# Side-chain replacements in a minibinder against a sensory transduction regulator

The target was a sensory transduction regulator from Megamonas hypermegale, possibly a single domain of the full protein. Its binding site combined a helix near the C terminus with neighbouring strands and loops. The binder was a 74-residue miniprotein.

Target sequence: MNNKAAKFQEYLTANNITGFNHEEFSDEFHTVMFRSRIMIKGQEIPMAIILDDSIYRMIRIQLVSSVENTTEVVSYLNKLNAKYKSYKFYLTEQNNLILDSCIMGKDEDESEVIIAVLNNIIKQMQDEYSDLMHVVWSK

Starting binder sequence: MKRRRFYNPGKGEFVELTDQAIDFLREYAEPFDDESLFYFFLHFFNLDTKVDKDSPEYKKYKSSFEDFLKLLEQ

This is the structural model for those sequences.
Amino acid sequence: MNNKAAKFQEYLTANNITGFNHEEFSDEFHTVMFRSRIMIKGQEIPMAIILDDSIYRMIRIQLVSSVENTTEVVSYLNKLNAKYKSYKFYLTEQNNLILDSCIMGKDEDESEVIIAVLNNIIKQMQDEYSDLMHVVWSK
Amino acid sequence: MKRRRFYNPGKGEFVELTDQAIDFLREYAEPFDDESLFYFFLHFFNLDTKVDKDSPEYKKYKSSFEDFLKLLEQ
Repeated sequence: MNNKAAKFQEYLTANNITGFNHEEFSDEFHTVMFRSRIMIKGQEIPMAIILDDSIYRMIRIQLVSSVENTTEVVSYLNKLNAKYKSYKFYLTEQNNLILDSCIMGKDEDESEVIIAVLNNIIKQMQDEYSDLMHVVWSK
Repeated sequence: MKRRRFYNPGKGEFVELTDQAIDFLREYAEPFDDESLFYFFLHFFNLDTKVDKDSPEYKKYKSSFEDFLKLLEQ
């Protein structure tokens, strides 16, 4: 397990944070993915915290699978990306709607910052979720 | 105290809905046509939004959707 992931696991244990499962990858950067679920408007949403040997920490939330209303959604996501500076909303090649937040740093133990950013994302998404879902699921 | 449970056909079990979820779903549903609401329903309960309309899963999801609408009317 890379040093950032090891520190994050220690943080979860020390703070009695349960609900994360992790997977280690055999790749160049020794990536570890911590998977869990978050609650937005009473819906469980999959999320991951992705830690590797780089200076980056990634929070990744999959808000919607396989969006069909792509033109209207992309236009709306541009508005959200202009409104929020620390988040990136986008459609993958498979049209999955993703919210990413990337935290840069050289300190191997930034677990408190990661959790603080995650909690802020959850709070802000309570305010945005209804309008976003109306754009996604409108005919 | 009113129990707010919904049978999730993807999980094969009843799930409990919080007051927050029910309030959101009632508010979300009001201005929406039934077809759009059905696909949001599939998304919200982690069901297959790409389900084939000719499949037995689609019929099961539609039946669950009707139960969901009744739950919202309570």

On the target, the helix supplied Y129, S130, D131, M133, H134 and W137. The strands supplied Q43, E44, L63 and V64, and the loops added K41, G42, S66, E68, S138 and K139.

Every structure and outcome here came from computation, and none was measured in an assay. Each candidate was built from, and compared with, the best design up to that point, called the baseline.

## Contacts spread across the site

The first candidate carried Y28F/F44V. Binder Y28, in the first helix, lay against target M133 and H134, with hydrogen bonds from its side chain to the M133 backbone and from its own backbone to H134. Binder F44, in the second helix, rested on target G42 and Q43.

With Y28F/F44V, the binder was predicted to hold the target far less tightly, and no reliable bound arrangement emerged. Losing the hydroxyl at 28, the ring at 44 or both could have been responsible, since the replacements were not tested apart.

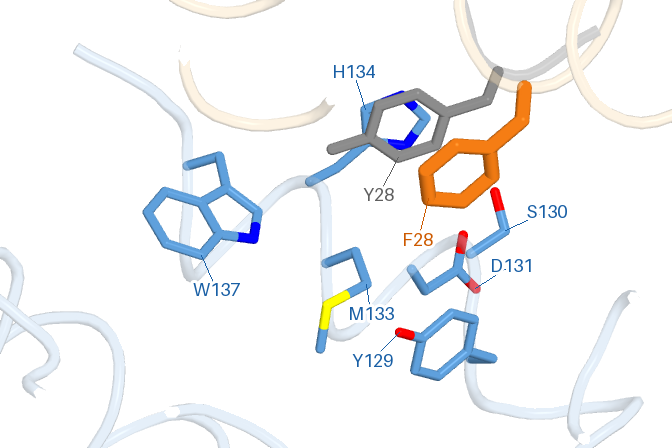
Y28F is overlaid on the earlier design's pose near target M133, H134 and W137, with the old side chain in gray, the new one in orange and target residues in blue. Here and below, any dashes link polar atoms that lie close in one sampled model; the text goes by what most predictions agree on, which may be fewer bonds.

A21Y placed a large aromatic residue in the binder's first helix, where alanine had touched target G42. The variant was dropped, as its computed binding was worse. Its position on the target was uncertain, but a close approach to a glycine backbone may have left too little room for tyrosine.

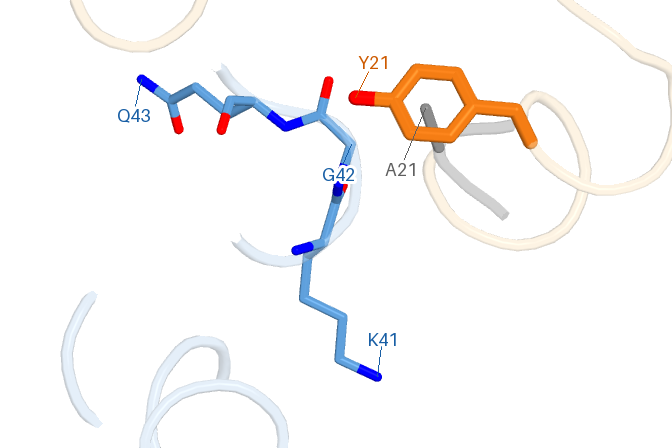
A21Y is overlaid on the earlier design's pose beside target K41, G42 and Q43.

K50Y changed a binder loop residue that lay along target S66 and E68, donating a hydrogen bond to the S66 backbone and forming a salt bridge with E68. This variant was predicted to bind much less tightly than the baseline. No dependable complex was obtained. A rigid, neutral ring was plausibly a poor substitute for a flexible, positive chain beside an acidic loop.

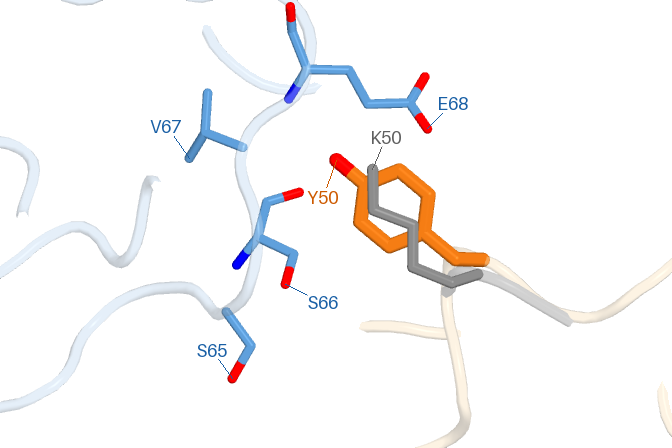
K50Y is overlaid on the earlier design's pose next to target S65, S66, V67 and E68.

## The face against the target helix

Y28Q/Y39L exchanged two binder tyrosines for smaller, non-aromatic residues. Y28 had engaged target M133 and H134, while Y39, in the second helix, had leaned on target W137. With Y28Q/Y39L, modelled binding was far tighter, and both replacements entered the baseline.

Binder Q28 hydrogen-bonded to the side chain and backbone of target S130 and fitted against S130 and H134. L39 kept the contact with target W137, while binder S36 lost its hydrogen bond to the backbone of target K139. Glutamine may have fitted the helix surface more easily than tyrosine, although this candidate alone could not assign the gain to either change.

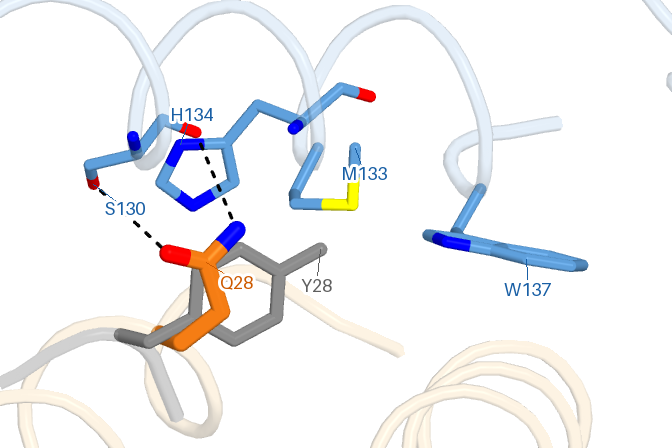
Y28Q is shown with target S130, M133, H134 and W137.

Q28H put an imidazole ring in place of the glutamine that bonded to target S130 and touched H134. The variant was rejected, with much worse predicted binding, and could not be placed on the target with confidence. Histidine can also form hydrogen bonds, so polarity was evidently not enough. Its rigid ring may have been the wrong shape for this surface.

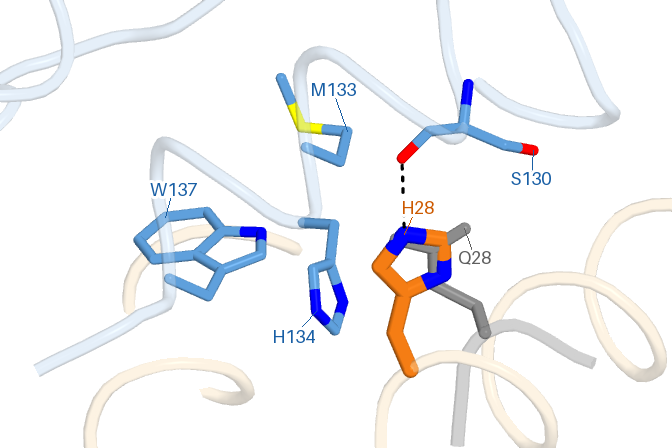
Q28H is shown facing target S130, M133, H134 and W137.

F40V shortened a residue in the binder's second helix that sat against target M133 and W137. Relative to the baseline, this variant was expected to bind far less tightly. The complex was too uncertain to yield contacts. Valine probably could not span the hydrophobic surface covered by phenylalanine, and its β-branching is also less favourable in a helix.

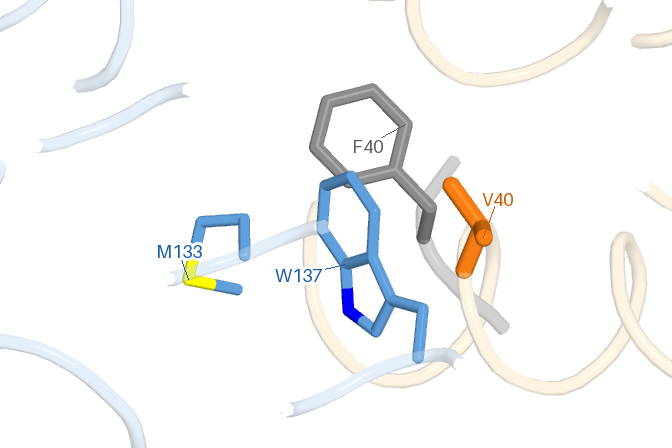
F40V is shown with target M133 and W137.

## Polar contacts with the target's loops and strands

K50Y was next examined in the Y28Q/Y39L background, where the lysine touched target S66 and paired with E68. With K50Y, the predicted hold on the target was again much weaker.

This time the tyrosine could be located, lying against target S66 and E68 with no salt bridge. Elsewhere, binder S36 regained its bond to the target K139 backbone, and binder Q28 lost contact with target H134. Simply covering the loop seemed insufficient to replace the charge or flexibility of lysine.

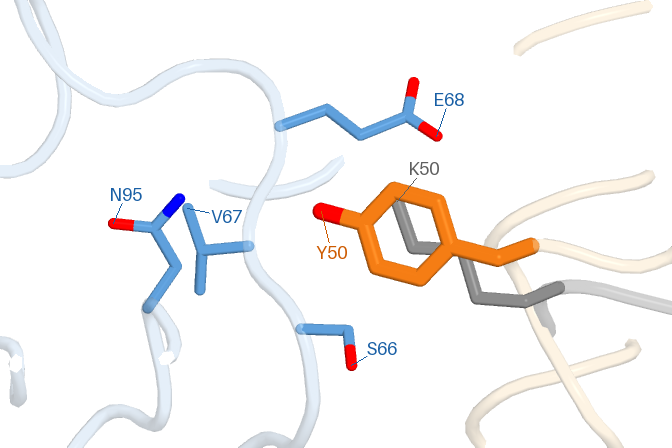
K50Y is shown with target S66, V67, E68 and N95.

H43N altered a residue in the binder's second helix. The histidine side chain hydrogen-bonded to target Q43 and Y129 and nestled against V64 and W137, while its backbone also bonded to target Q43. The variant was discarded because its computed binding was far worse. No trustworthy binding geometry was found. Asparagine, though polar, probably lacked the reach and surface to link the target's strands with its helix.

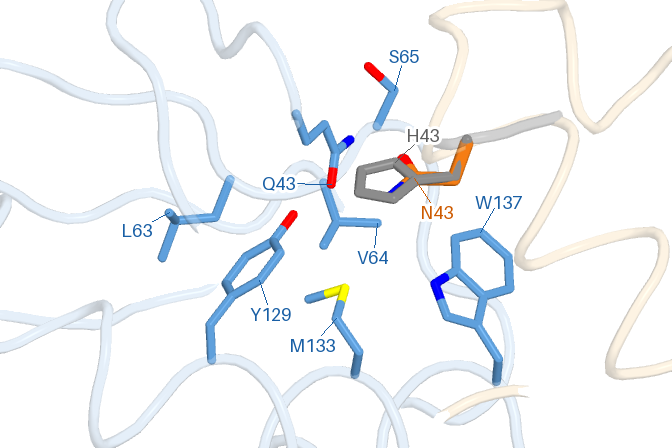
H43N is shown among target Q43, L63, V64, Y129, M133 and W137.

K11E reversed the charge of a binder loop residue that formed a salt bridge with target E44. This variant was predicted to bind less tightly than the baseline. E11 made no persistent contact with the target, consistent with the loss of an attractive pair and possible repulsion between the glutamates.

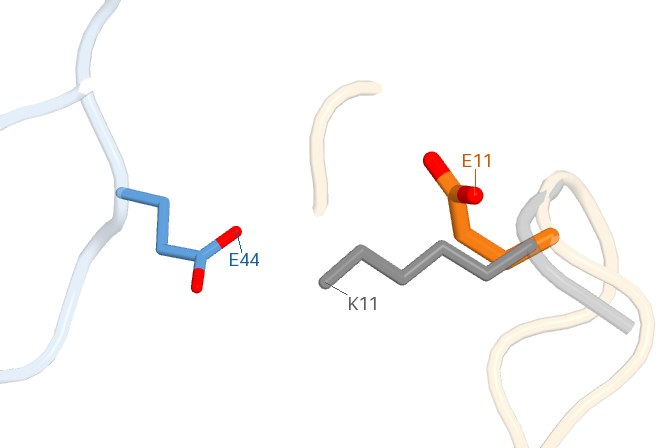
K11E is shown beside target E44.

## Around target K41 and S130

F24M replaced a ring in the binder's first helix that lay across target K41, Y129 and S130. With F24M, the binder was expected to bind far less tightly, and its placement became unreliable. Methionine preserved hydrophobic character, which suggested that the broad, rigid shape of phenylalanine mattered here.

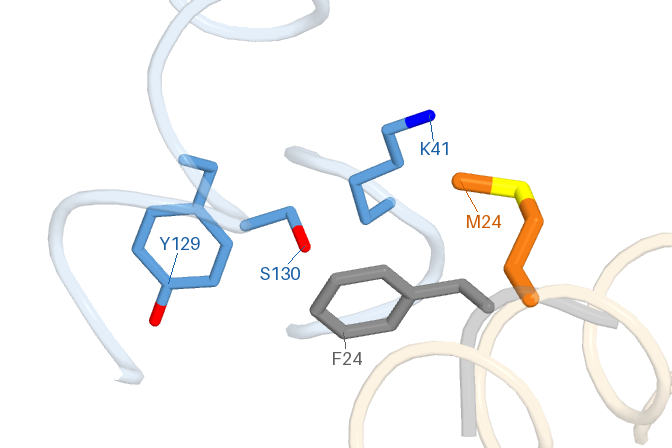
F24M is overlaid on the earlier design's pose near target K41, Y129 and S130.

F44Y added a hydroxyl to the binder ring resting on target G42 and Q43. The variant was kept as the new baseline, with better predicted binding. Y44 preserved those contacts and added hydrogen bonds to the backbone of target K41 and G42. The gain probably arose because the hydroxyl met exposed polar groups of the loop while the ring continued to cover it.

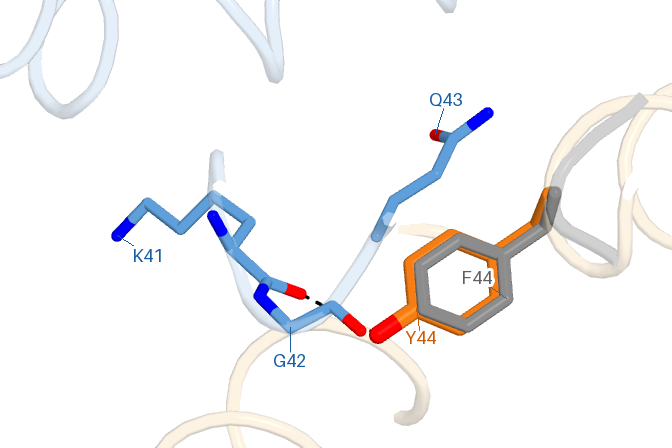
F44Y is shown with target K41, G42 and Q43.

P31K replaced a proline at the end of the binder's first helix that had touched target H134. In the prediction, this variant bound more tightly than the baseline, and it was carried forward.

K31 formed a hydrogen bond with target S130. Binder Q28 kept its bond to the S130 side chain but lost its other contacts with that residue, and binder F32 gained contact with target M133 while leaving S138. The benefit could have come from the new bond, from relief of proline's constraint on the helix, or from the resettling of F32.

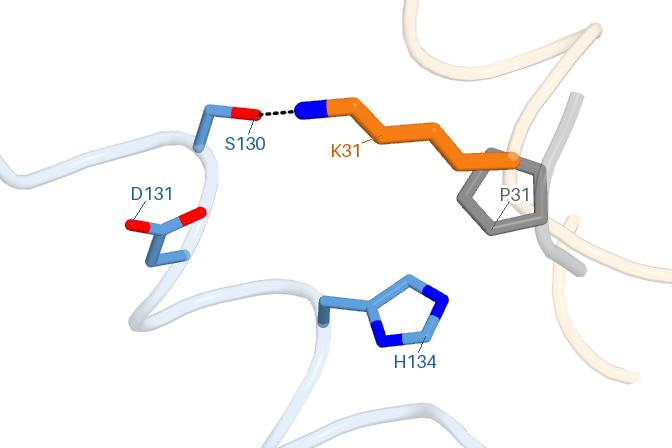
P31K is shown with target S130, D131 and H134.

## The binder's third helix and the preceding loop

S63E introduced a negative charge into the binder's third helix, where serine had no lasting contact with the target. With S63E, computed binding was about as tight as before, and the baseline was retained. The glutamate also made no lasting contact, which probably explained the lack of effect.

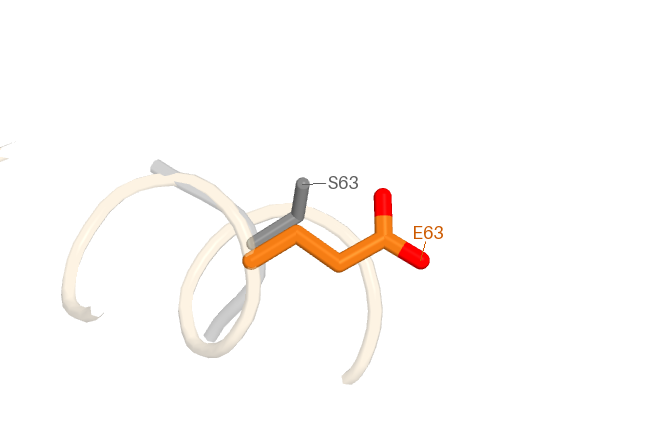
S63E is shown on the binder, with no target residue near enough to be drawn.

K50R substituted another positive residue for the lysine that touched target S66 and paired with E68. The variant brought no clear gain or loss in predicted binding and was not adopted. R50 stayed against S66 but did not form the salt bridge. That particular pairing therefore seemed dispensable, and the contrast with tyrosine pointed to a preference for a long, flexible, positive side chain.

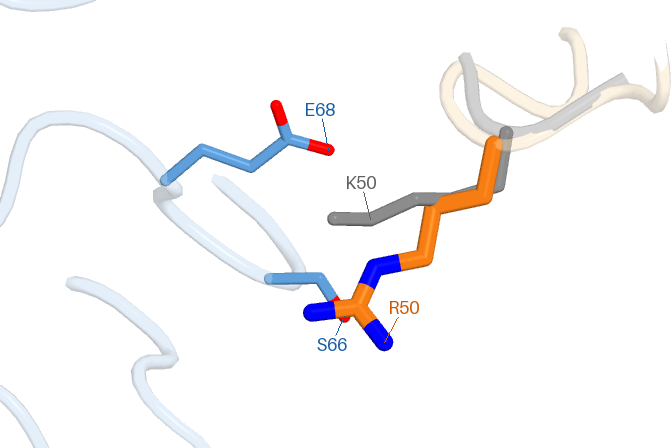
K50R is shown with target S66 and E68.

## Beside target H134 and W137

L39Y restored the starting tyrosine where binder leucine lay against target W137. This variant was modelled as binding about as tightly as the baseline, so leucine stayed.

Y39 also met W137. Binder K31 gained a salt bridge with target D131, and binder K50 gained a hydrogen bond to the target S66 backbone, but these additions brought no evident benefit. The result suggested that Y28Q had supplied most of the earlier Y28Q/Y39L gain, although the background had since changed.

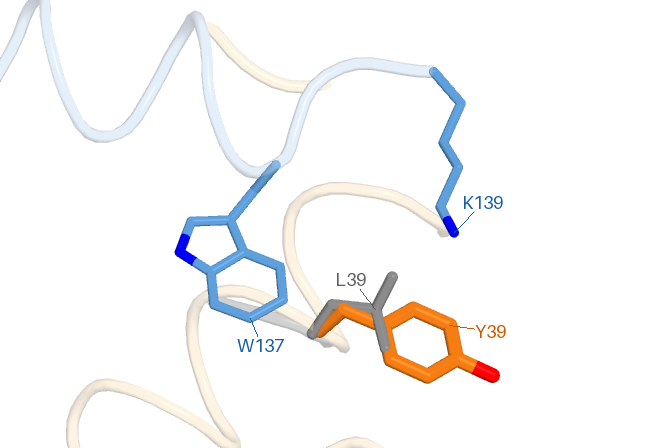
L39Y is shown with target W137 and K139.

Q28L removed the binder amide that hydrogen-bonded to target S130, leaving a nonpolar chain of similar size. With Q28L, predicted affinity was essentially unchanged, and glutamine was retained.

L28 settled against target H134. Binder K31 paired with target D131, while binder F32 lost contact with target M133. A hydrogen bond from position 28 was apparently unnecessary, at least with K31 present. Taken with the tyrosine and histidine results, this implied that a medium-sized side chain without a ring mattered more than polarity.

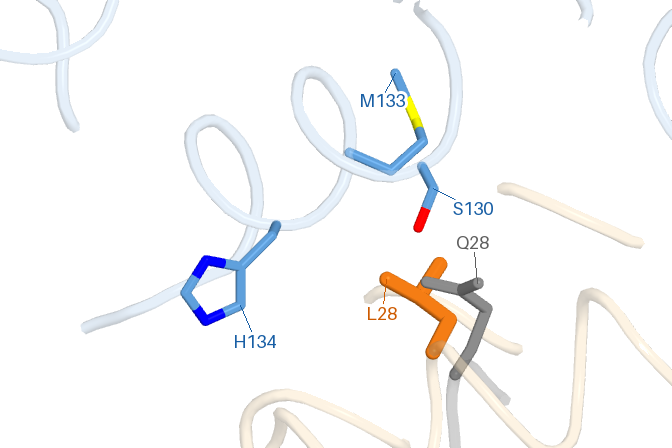
Q28L is shown with target S130, M133 and H134.

## Between target Q43 and W137

H43Y enlarged the binder ring that hydrogen-bonded to target Q43, Y129 and, in this baseline, the L63 backbone, and that also touched V64 and W137. The variant was set aside, since its expected binding was worse.

Y43 kept the bonds to target L63 and Y129 and the bond from its own backbone to Q43, and it lay against Q43, V64, M133 and W137. However, its side chain no longer bonded to Q43, and the salt bridge between binder K11 and target E44 disappeared. The wider packing apparently did not make up for these losses. Histidine seemed better matched to the space than either asparagine or tyrosine.

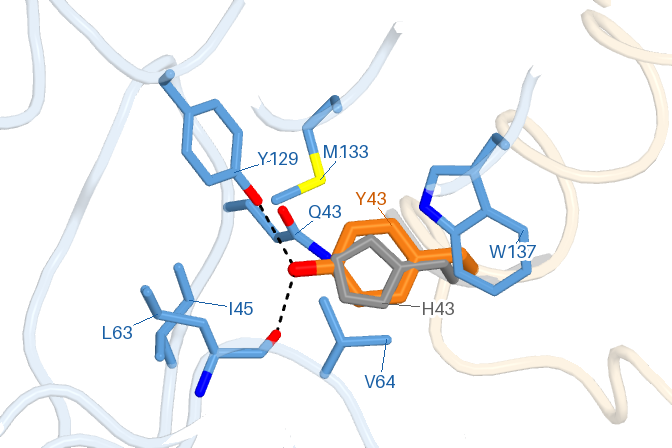
H43Y is shown among target Q43, L63, V64, Y129, M133 and W137.

Y44N/T49A reduced two binder side chains. Y44 had covered target G42 and Q43 and bonded to the backbone of K41 and G42, while the loop residue T49 had touched target W137. This variant was predicted to bind far less tightly than the baseline, with no well-defined complex. Loss of the ring at 44 was a plausible cause, as it was for Y28F/F44V, but each of those candidates carried a second replacement that could have contributed.

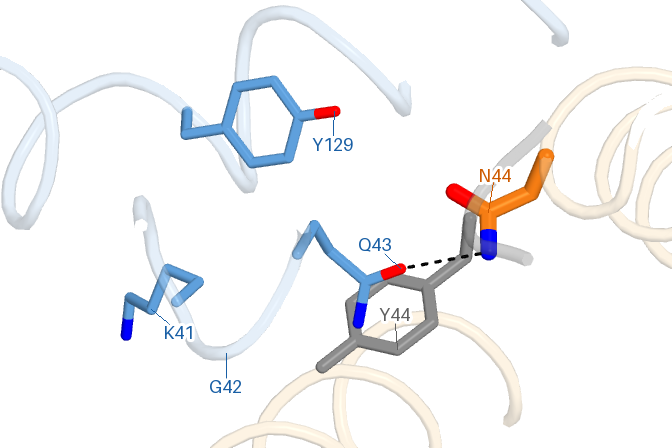
Y44N is shown with target K41, G42, Q43 and Y129.

## The interface as a whole

The best design overall carried Y28Q/P31K/Y39L/F44Y. Its predicted binding was far better than that of the starting design, and its interface was modelled with confidence.

Final binder sequence: MKRRRFYNPGKGEFVELTDQAIDFLREQAEKFDDESLFLFFLHYFNLDTKVDKDSPEYKKYKSSFEDFLKLLEQ

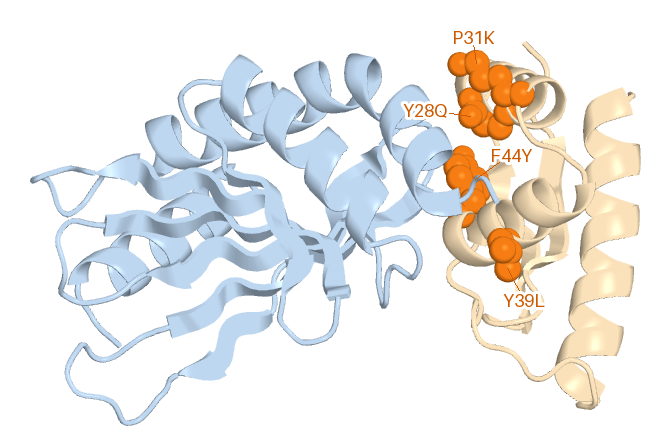
The whole final complex is shown with the target in pale blue, the binder in pale orange and the side chains that differ from the start as orange spheres.

The predictions favoured a hydrophobic face against the target helix, with binder F40 on target M133 and W137 and binder F24 across target K41, Y129 and S130. Toward the strands, they favoured histidine at binder position 43, combining packing with hydrogen bonds, and tyrosine at 44, reaching the backbone of target K41 and G42. Binder F32, S36 and T49 also surrounded target W137, though none was varied alone.

Around this core, the predictions preferred lysine at binder position 11 opposite target E44, lysine over proline at 31 near target S130, and lysine or arginine at 50 beside the target's S66–E68 loop. Binder position 28 accepted glutamine or leucine, and 39 accepted leucine or tyrosine. The computed results argued against rings at binder positions 21, 28 and 50, a negative charge at 11, and a smaller or larger substitute for histidine at 43. They also argued against giving up the aromatic side chains at 24, 40 and, less certainly, 44.